# Mutations in a minibinder designed against Ribonuclease 3

Target, Ribonuclease 3 from Sinorhizobium fredii: MMKGRSLSAEDRARLETAIGYQFAEKERLDRALTHSSARNARASNYQRLEFLGDRVLGLCVAELLFQTFLDANEGELSVRLNQLVSAESCARVADELSLHEYIRTGSDVKKITGKHMMNVRADVVESLIAAIYLDGGLEAARRFVLRHWTDRAASADGARRDAKTELQEWAHAKFGAAPRYRTDDRSGPDHDPRFTVTVEVDGIAPETGTDRSKRGAEQIAAMRLLEREGVWQKRSAGN

Starting binder: NRKEKEEKMRKEMEEEKDKLIKAGVSPAEFLKEMSKKKKKLKAKYDLPPEVAQDVLVEMRLKYIKALQ

Predicted complex (target, then binder):
Amino acid sequence: MMKGRSLSAEDRARLETAIGYQFAEKERLDRALTHSSARNARASNYQRLEFLGDRVLGLCVAELLFQTFLDANEGELSVRLNQLVSAESCARVADELSLHEYIRTGSDVKKITGKHMMNVRADVVESLIAAIYLDGGLEAARRFVLRHWTDRAASADGARRDAKTELQEWAHAKFGAAPRYRTDDRSGPDHDPRFTVTVEVDGIAPETGTDRSKRGAEQIAAMRLLEREGVWQKRSAGN
Amino acid sequence: NRKEKEEKMRKEMEEEKDKLIKAGVSPAEFLKEMSKKKKKLKAKYDLPPEVAQDVLVEMRLKYIKALQ
């Protein structure tokens, strides 16, 4: 059963508590939770919210990084920023807020929770930030961003570059070669696929990665190669 | 009861903030150490994650303001 057009008073109170912001204009929250795919949504207006939210997020995270890493140069700050504001990071915030319970789309709600719906969850987080900004101003939006991004900025992994980009630069510098990716396998049901990808760099053994999306599998393959070759430190078990 | 536990956590976090300021740690080290303290105190007082996180963010903002 699809969710209705607006939140119940109970769901609204629960979500506003999780967000740490209570909307003065209730409709702003309802709009932010409606993805552009919804048949009755004002798709153009929703995409404009995402655009605005992306910029507010970028500003707040850039401030956080600037104030935290005093010795980092612009390049290092840019790498950290790109990782922290990525669709993957925004989707993790959406998951921490359980936004799948509240997001409205035009068809099947359970598609919101899959890996191939990562962009939908990320888009809604950006729209939510925009809605907070428009309703409560920059300070309200900054407080929301700081609540969810401060720990991410502090972690050692928050400084990690995009694995495919890092591998391309490393492979070029070391071997004069570009990584090549091939999809070895696609398995699982259509609504929950698994992709296995192999990355090859001339001169070293290949590596593999598996994920629910082809692009995610490529990132995992690149990450594993960088760790194997000692370019990246291997992650510790647990936090 | 929760308000009382939150205030106790806030007091301990304030003490840690002042200790780290006195030690002259960088903003990055401040954030790392305060995040560790937050996790311990959240567990100690059985506080919701968002409440503990708001205390951490508050302490960081005070630290940044004190640097100016």

All structures and outcomes here are computed predictions, plausible but untested by experiment.

## Trial 1

Gln53→Trp + Val57→Asn + Ile64→Ser, in binder helix 3, has a neutral predicted effect. Trp53 reaches target Glu96 and His148 but loses glutamine's hydrogen bond to the backbone of target Arg147. Asn57 adds hydrogen bonds to target Leu146 and Thr150, while Ser64 loses target Gln67. Gains and losses may cancel, and the starting design remains the parent sequence.

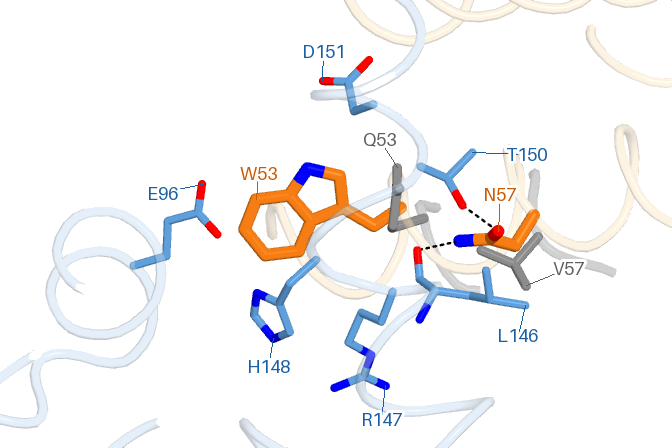
Gln53→Trp and Val57→Asn near target Arg147 and Thr150, with old side chains gray, new ones orange and target residues blue. Only one of the repeated predictions is pictured each time, with dashes for its possible hydrogen bonds; only those that persist from model to model count as bonds in the text.

## Trial 2

For Ser26→Arg, in a binder loop, the predicted effect is positive. Serine makes no lasting contact, whereas arginine lies against target Leu70 and forms a salt bridge with target Asp71. Its length and charge probably suit this target loop. Arg26 enters the parent sequence.

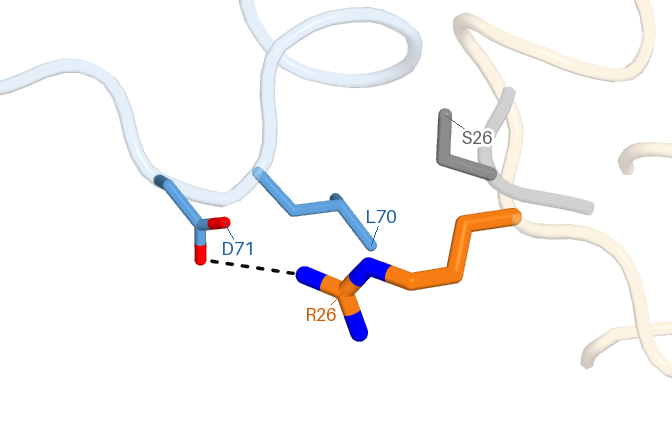
Ser26→Arg beside target Leu70 and Asp71.

## Trial 3

Asp54→Trp + Leu56→Lys + Arg60→Asn, in helix 3, has a strongly negative predicted effect. In the parent sequence, Asp54 pairs with target Arg147, and Arg60 contacts target Leu64 and Gln67. Losing these interactions may matter, but the variant cannot be placed reliably on the target.

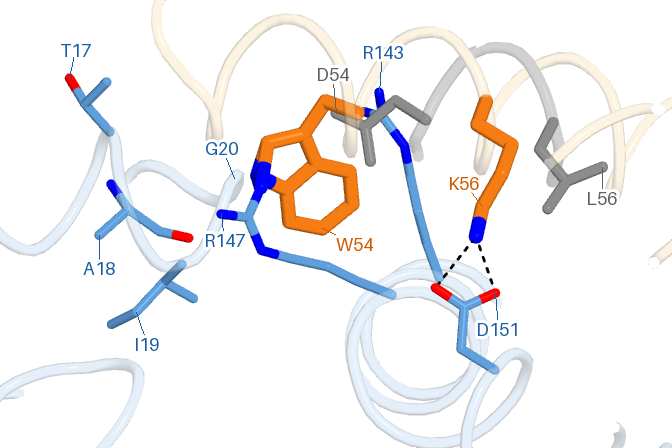
Asp54→Trp and Leu56→Lys with target Arg143, Arg147 and Asp151.

## Trial 4

With Ala28→Leu + Gln53→Val + Asp54→Trp, the predicted effect is strongly negative. Leu28, in helix 2, keeps the backbone hydrogen bond to target Thr68. Val53, however, loses the hydrogen bonds to target Arg147 and Asp151, and Trp54 trades the Arg147 salt bridge for packing against target Gly20, Arg143 and Arg147. This charged patch probably prefers polar partners.

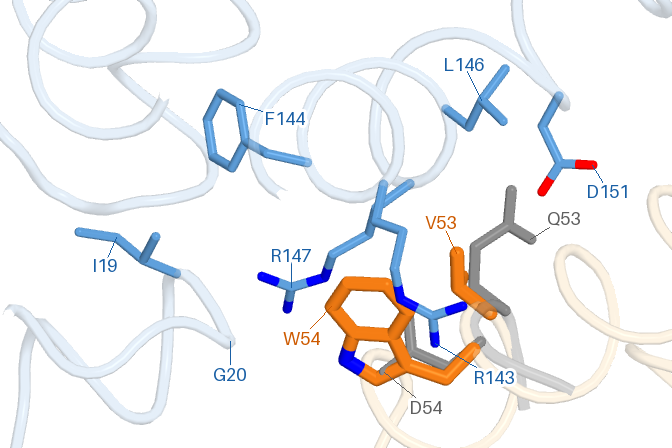
Gln53→Val and Asp54→Trp near target Arg143, Arg147 and Asp151.

## Trial 5

Glu50→Gly + Leu67→Met, in helix 3, gives a negative predicted effect. Glu50 only grazes target Arg147; glycine hydrogen-bonds to it through the backbone, but binder Gln53 loses its own bond to that residue. Position 67 stays off the interface. Glycine may destabilize the helix.

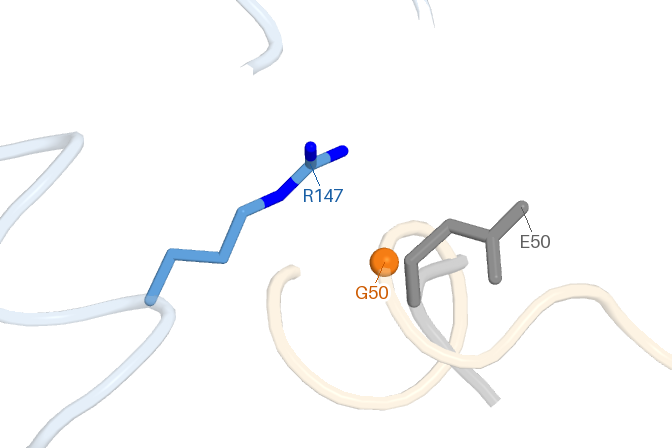
Glu50→Gly beside target Arg147.

## Trial 6

The predicted effect of Gln53→Phe is negative. The ring rests against target Glu96, Arg147 and Asp151 but cannot reproduce glutamine's hydrogen bonds to the latter two. Packing seems a poor substitute here; in trial 1, the bonds added by Asn57 may have offset a similar loss.

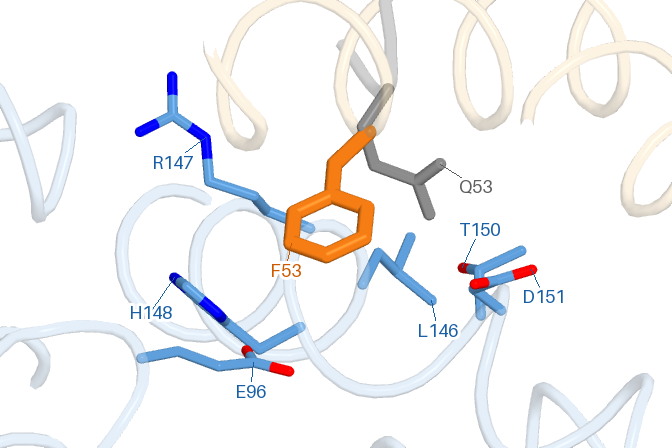
Gln53→Phe among target Glu96, Arg147 and Asp151.

## Trial 7

Lys42→Arg + Gln53→Asn has a positive predicted effect, and both mutations join the parent sequence. The shorter amide keeps the bond to the target Arg147 backbone but releases target Asp151, which now bonds to binder Ser35. Binder Leu56 also gains contact with target Thr150. Asparagine may seat the helix better, although Arg42, in helix 2, could contribute despite lacking a persistent target contact.

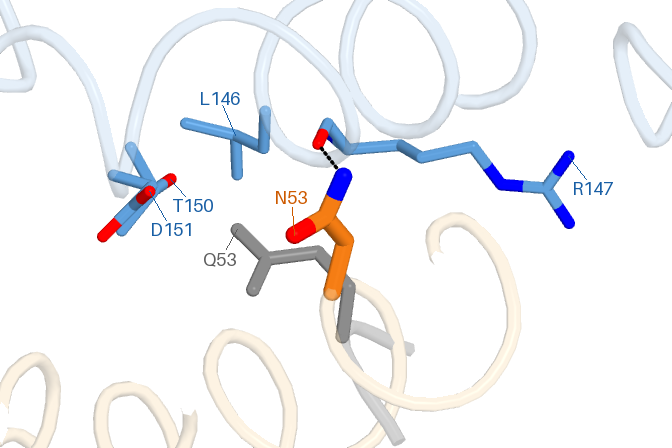
Gln53→Asn near target Arg147, Thr150 and Asp151.

## Trial 8

For Arg26→Lys + Lys39→Arg + Leu67→Met, the predicted effect is neutral, and the parent sequence stands. Lys26 preserves the salt bridge with target Asp71, and Met67 stays clear of the target. In helix 2, Arg39 turns a marginal contact with target Asp151 into a salt bridge and hydrogen-bonds to target Ser155. The contacts do not explain why no gain follows.

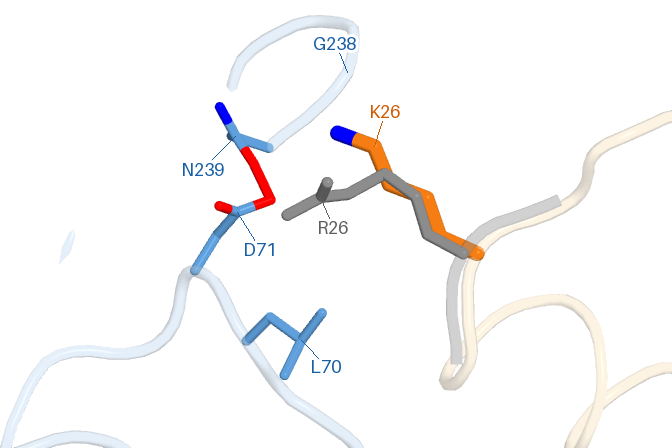
Arg26→Lys beside target Leu70 and Asp71.

## Trial 9

Lys32→Gly + Ser35→Ala + Lys39→Arg, in helix 2, yields a slightly positive predicted effect. Ala35 gives up serine's hydrogen bond to target Asp151, Arg39 forms a salt bridge there, and Gly32 newly brushes target Ala154. Since Arg39 brings no net gain in trial 8, the smaller neighbors may help, perhaps by allowing closer approach. All three pass into the parent sequence.

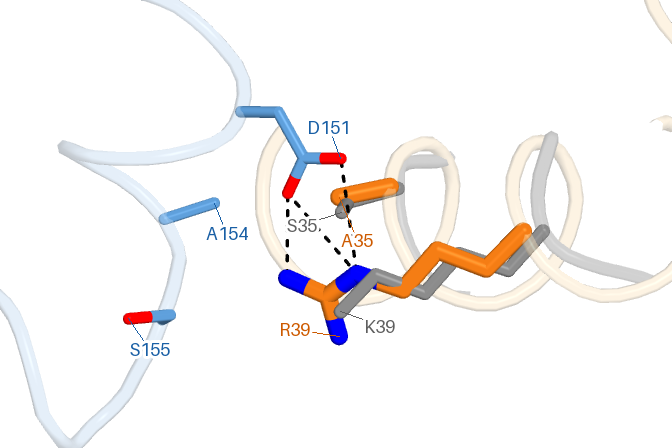
Ser35→Ala and Lys39→Arg near target Asp151, Ala154 and Ser155.

## Trial 10

The predicted effect of Arg26→Lys + Pro27→Tyr + Leu31→Ser is strongly negative. No dependable binding geometry emerges. In the parent sequence, Pro27 sits against target Thr68 and Leu70, and Leu31 against target Thr68 and Ala154. Because Lys26 is tolerated in trial 8, disrupted nonpolar packing along helix 2 is the likelier cause.

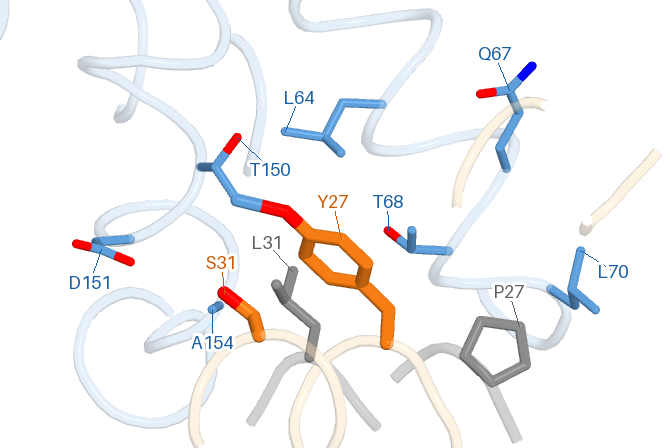
Pro27→Tyr and Leu31→Ser with target Thr68, Leu70 and Ala154.

## Trial 11

Arg26→Tyr + Ala28→Ser + Leu56→Lys has a strongly negative predicted effect. The binder's placement becomes uncertain, so new contacts are unknown. The mutations remove the charge facing target Asp71, add a hydroxyl where alanine meets target Thr68 and Phe69, and put a charge where leucine meets target Thr150 and Asp151. Any could be responsible.

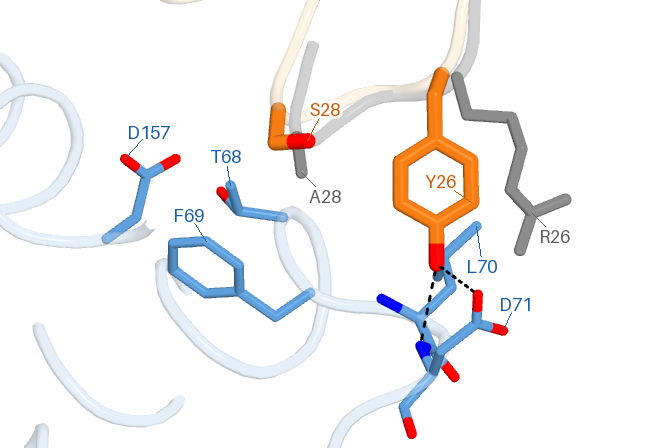
Arg26→Tyr and Ala28→Ser with target Thr68, Phe69 and Asp71.

## Trial 12

With Arg42→Leu + Glu50→Gly + Arg60→Gln, the predicted effect is strongly negative. Position 42 remains outside the interface, and Gly50 loses target Arg147. Gln60 hydrogen-bonds to target Thr68, replacing arginine's packing against target Leu64 and its bond to target Gln67. Glutamine may be too short to span both.

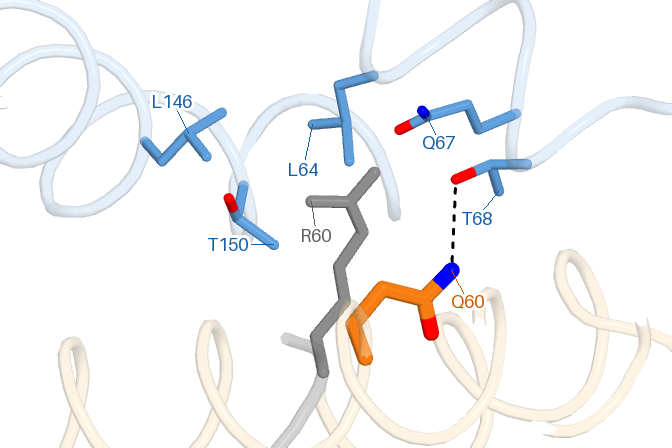
Arg60→Gln near target Leu64, Gln67 and Thr68.

## Trial 13

Alone, Glu50→Gly has a negative predicted effect. Glutamate's packing against target Arg147 dwindles to a faint contact, and new interactions of binder Pro49 and Asn53 with target Glu96 apparently fail to compensate. The milder decline suggests that the other mutations in trial 12 add a cost.

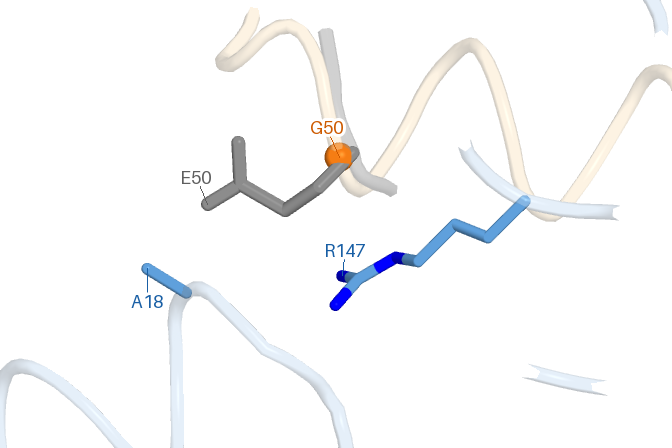
Glu50→Gly with target Ala18 and Arg147.

## Trial 14

Arg26→Asn + Lys38→Met + Ile64→Leu is neutral in its predicted effect, leaving the parent sequence unchanged. Asn26 loses the salt bridge to target Asp71, and Met38 touches target Asp151 without lysine's charge pairing. Position 64 still only skims target Gln67. The contacts leave this tolerance unexplained, though binder Arg39 may cover for Lys38.

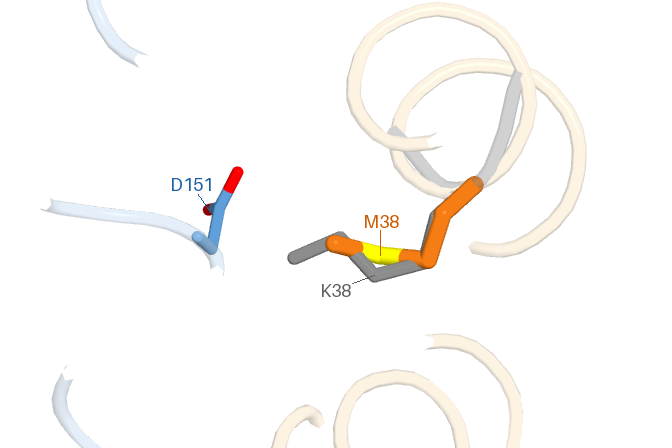
Lys38→Met beside target Asp151.

## Trial 15

For Asp46→Asn + Glu50→Gly, the predicted effect is negative. Binder loop position 46 engages the target in neither form. Gly50 exchanges side-chain packing against target Arg147 for a backbone hydrogen bond and, given trial 13, probably accounts for the decline.

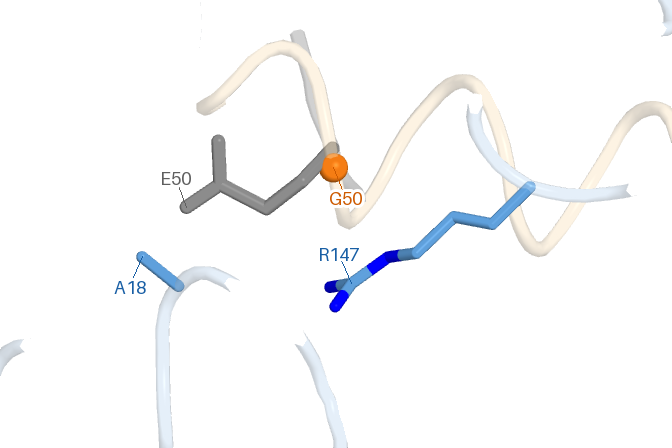
Glu50→Gly near target Ala18 and Arg147.

## Final design and target preferences

The best design comes from trial 9 and carries Ser26→Arg + Lys32→Gly + Ser35→Ala + Lys39→Arg + Lys42→Arg + Gln53→Asn. Relative to the start, the predicted effect is strongly positive, and the interface is modelled with confidence.

Final binder: NRKEKEEKMRKEMEEEKDKLIKAGVRPAEFLGEMAKKKRKLRAKYDLPPEVANDVLVEMRLKYIKALQ

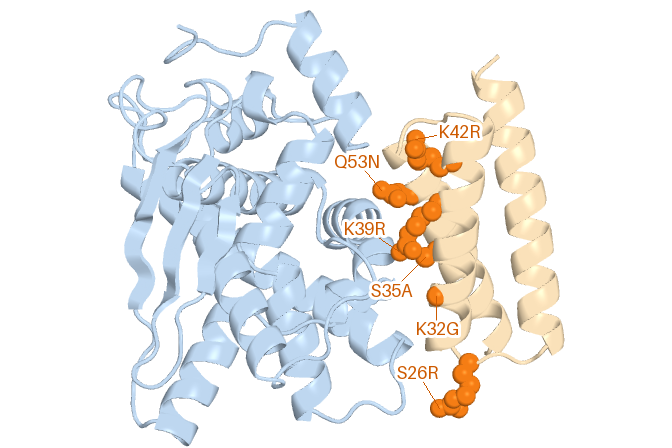
The final complex, with the target pale blue, the binder pale orange and side chains that differ from the start as orange spheres.

Along target Thr68 to Asp71, the predictions favor nonpolar packing by binder Pro27, Ala28 and Leu31, with a backbone hydrogen bond from Ala28. A long cationic side chain at binder position 26 helps but appears dispensable.

Around target Arg147, they favor acidic residues at binder positions 50 and 54 and a hydrogen-bonding amide at 53. Target Asp151 pairs with basic binder residues at 38 and 39, though both may not be needed. Binder Leu56 and Val57 supply nonpolar contact with target Thr150 and Leu146, while binder Arg60 spans target Leu64 and Gln67.

In the binder, the predictions disfavor glycine at 50 and phenylalanine at 53. Tyrosine at 27, serine at 31, tryptophan at 54, lysine at 56 and shorter amides at 60 also look unfavorable, although that evidence comes only from combined mutations.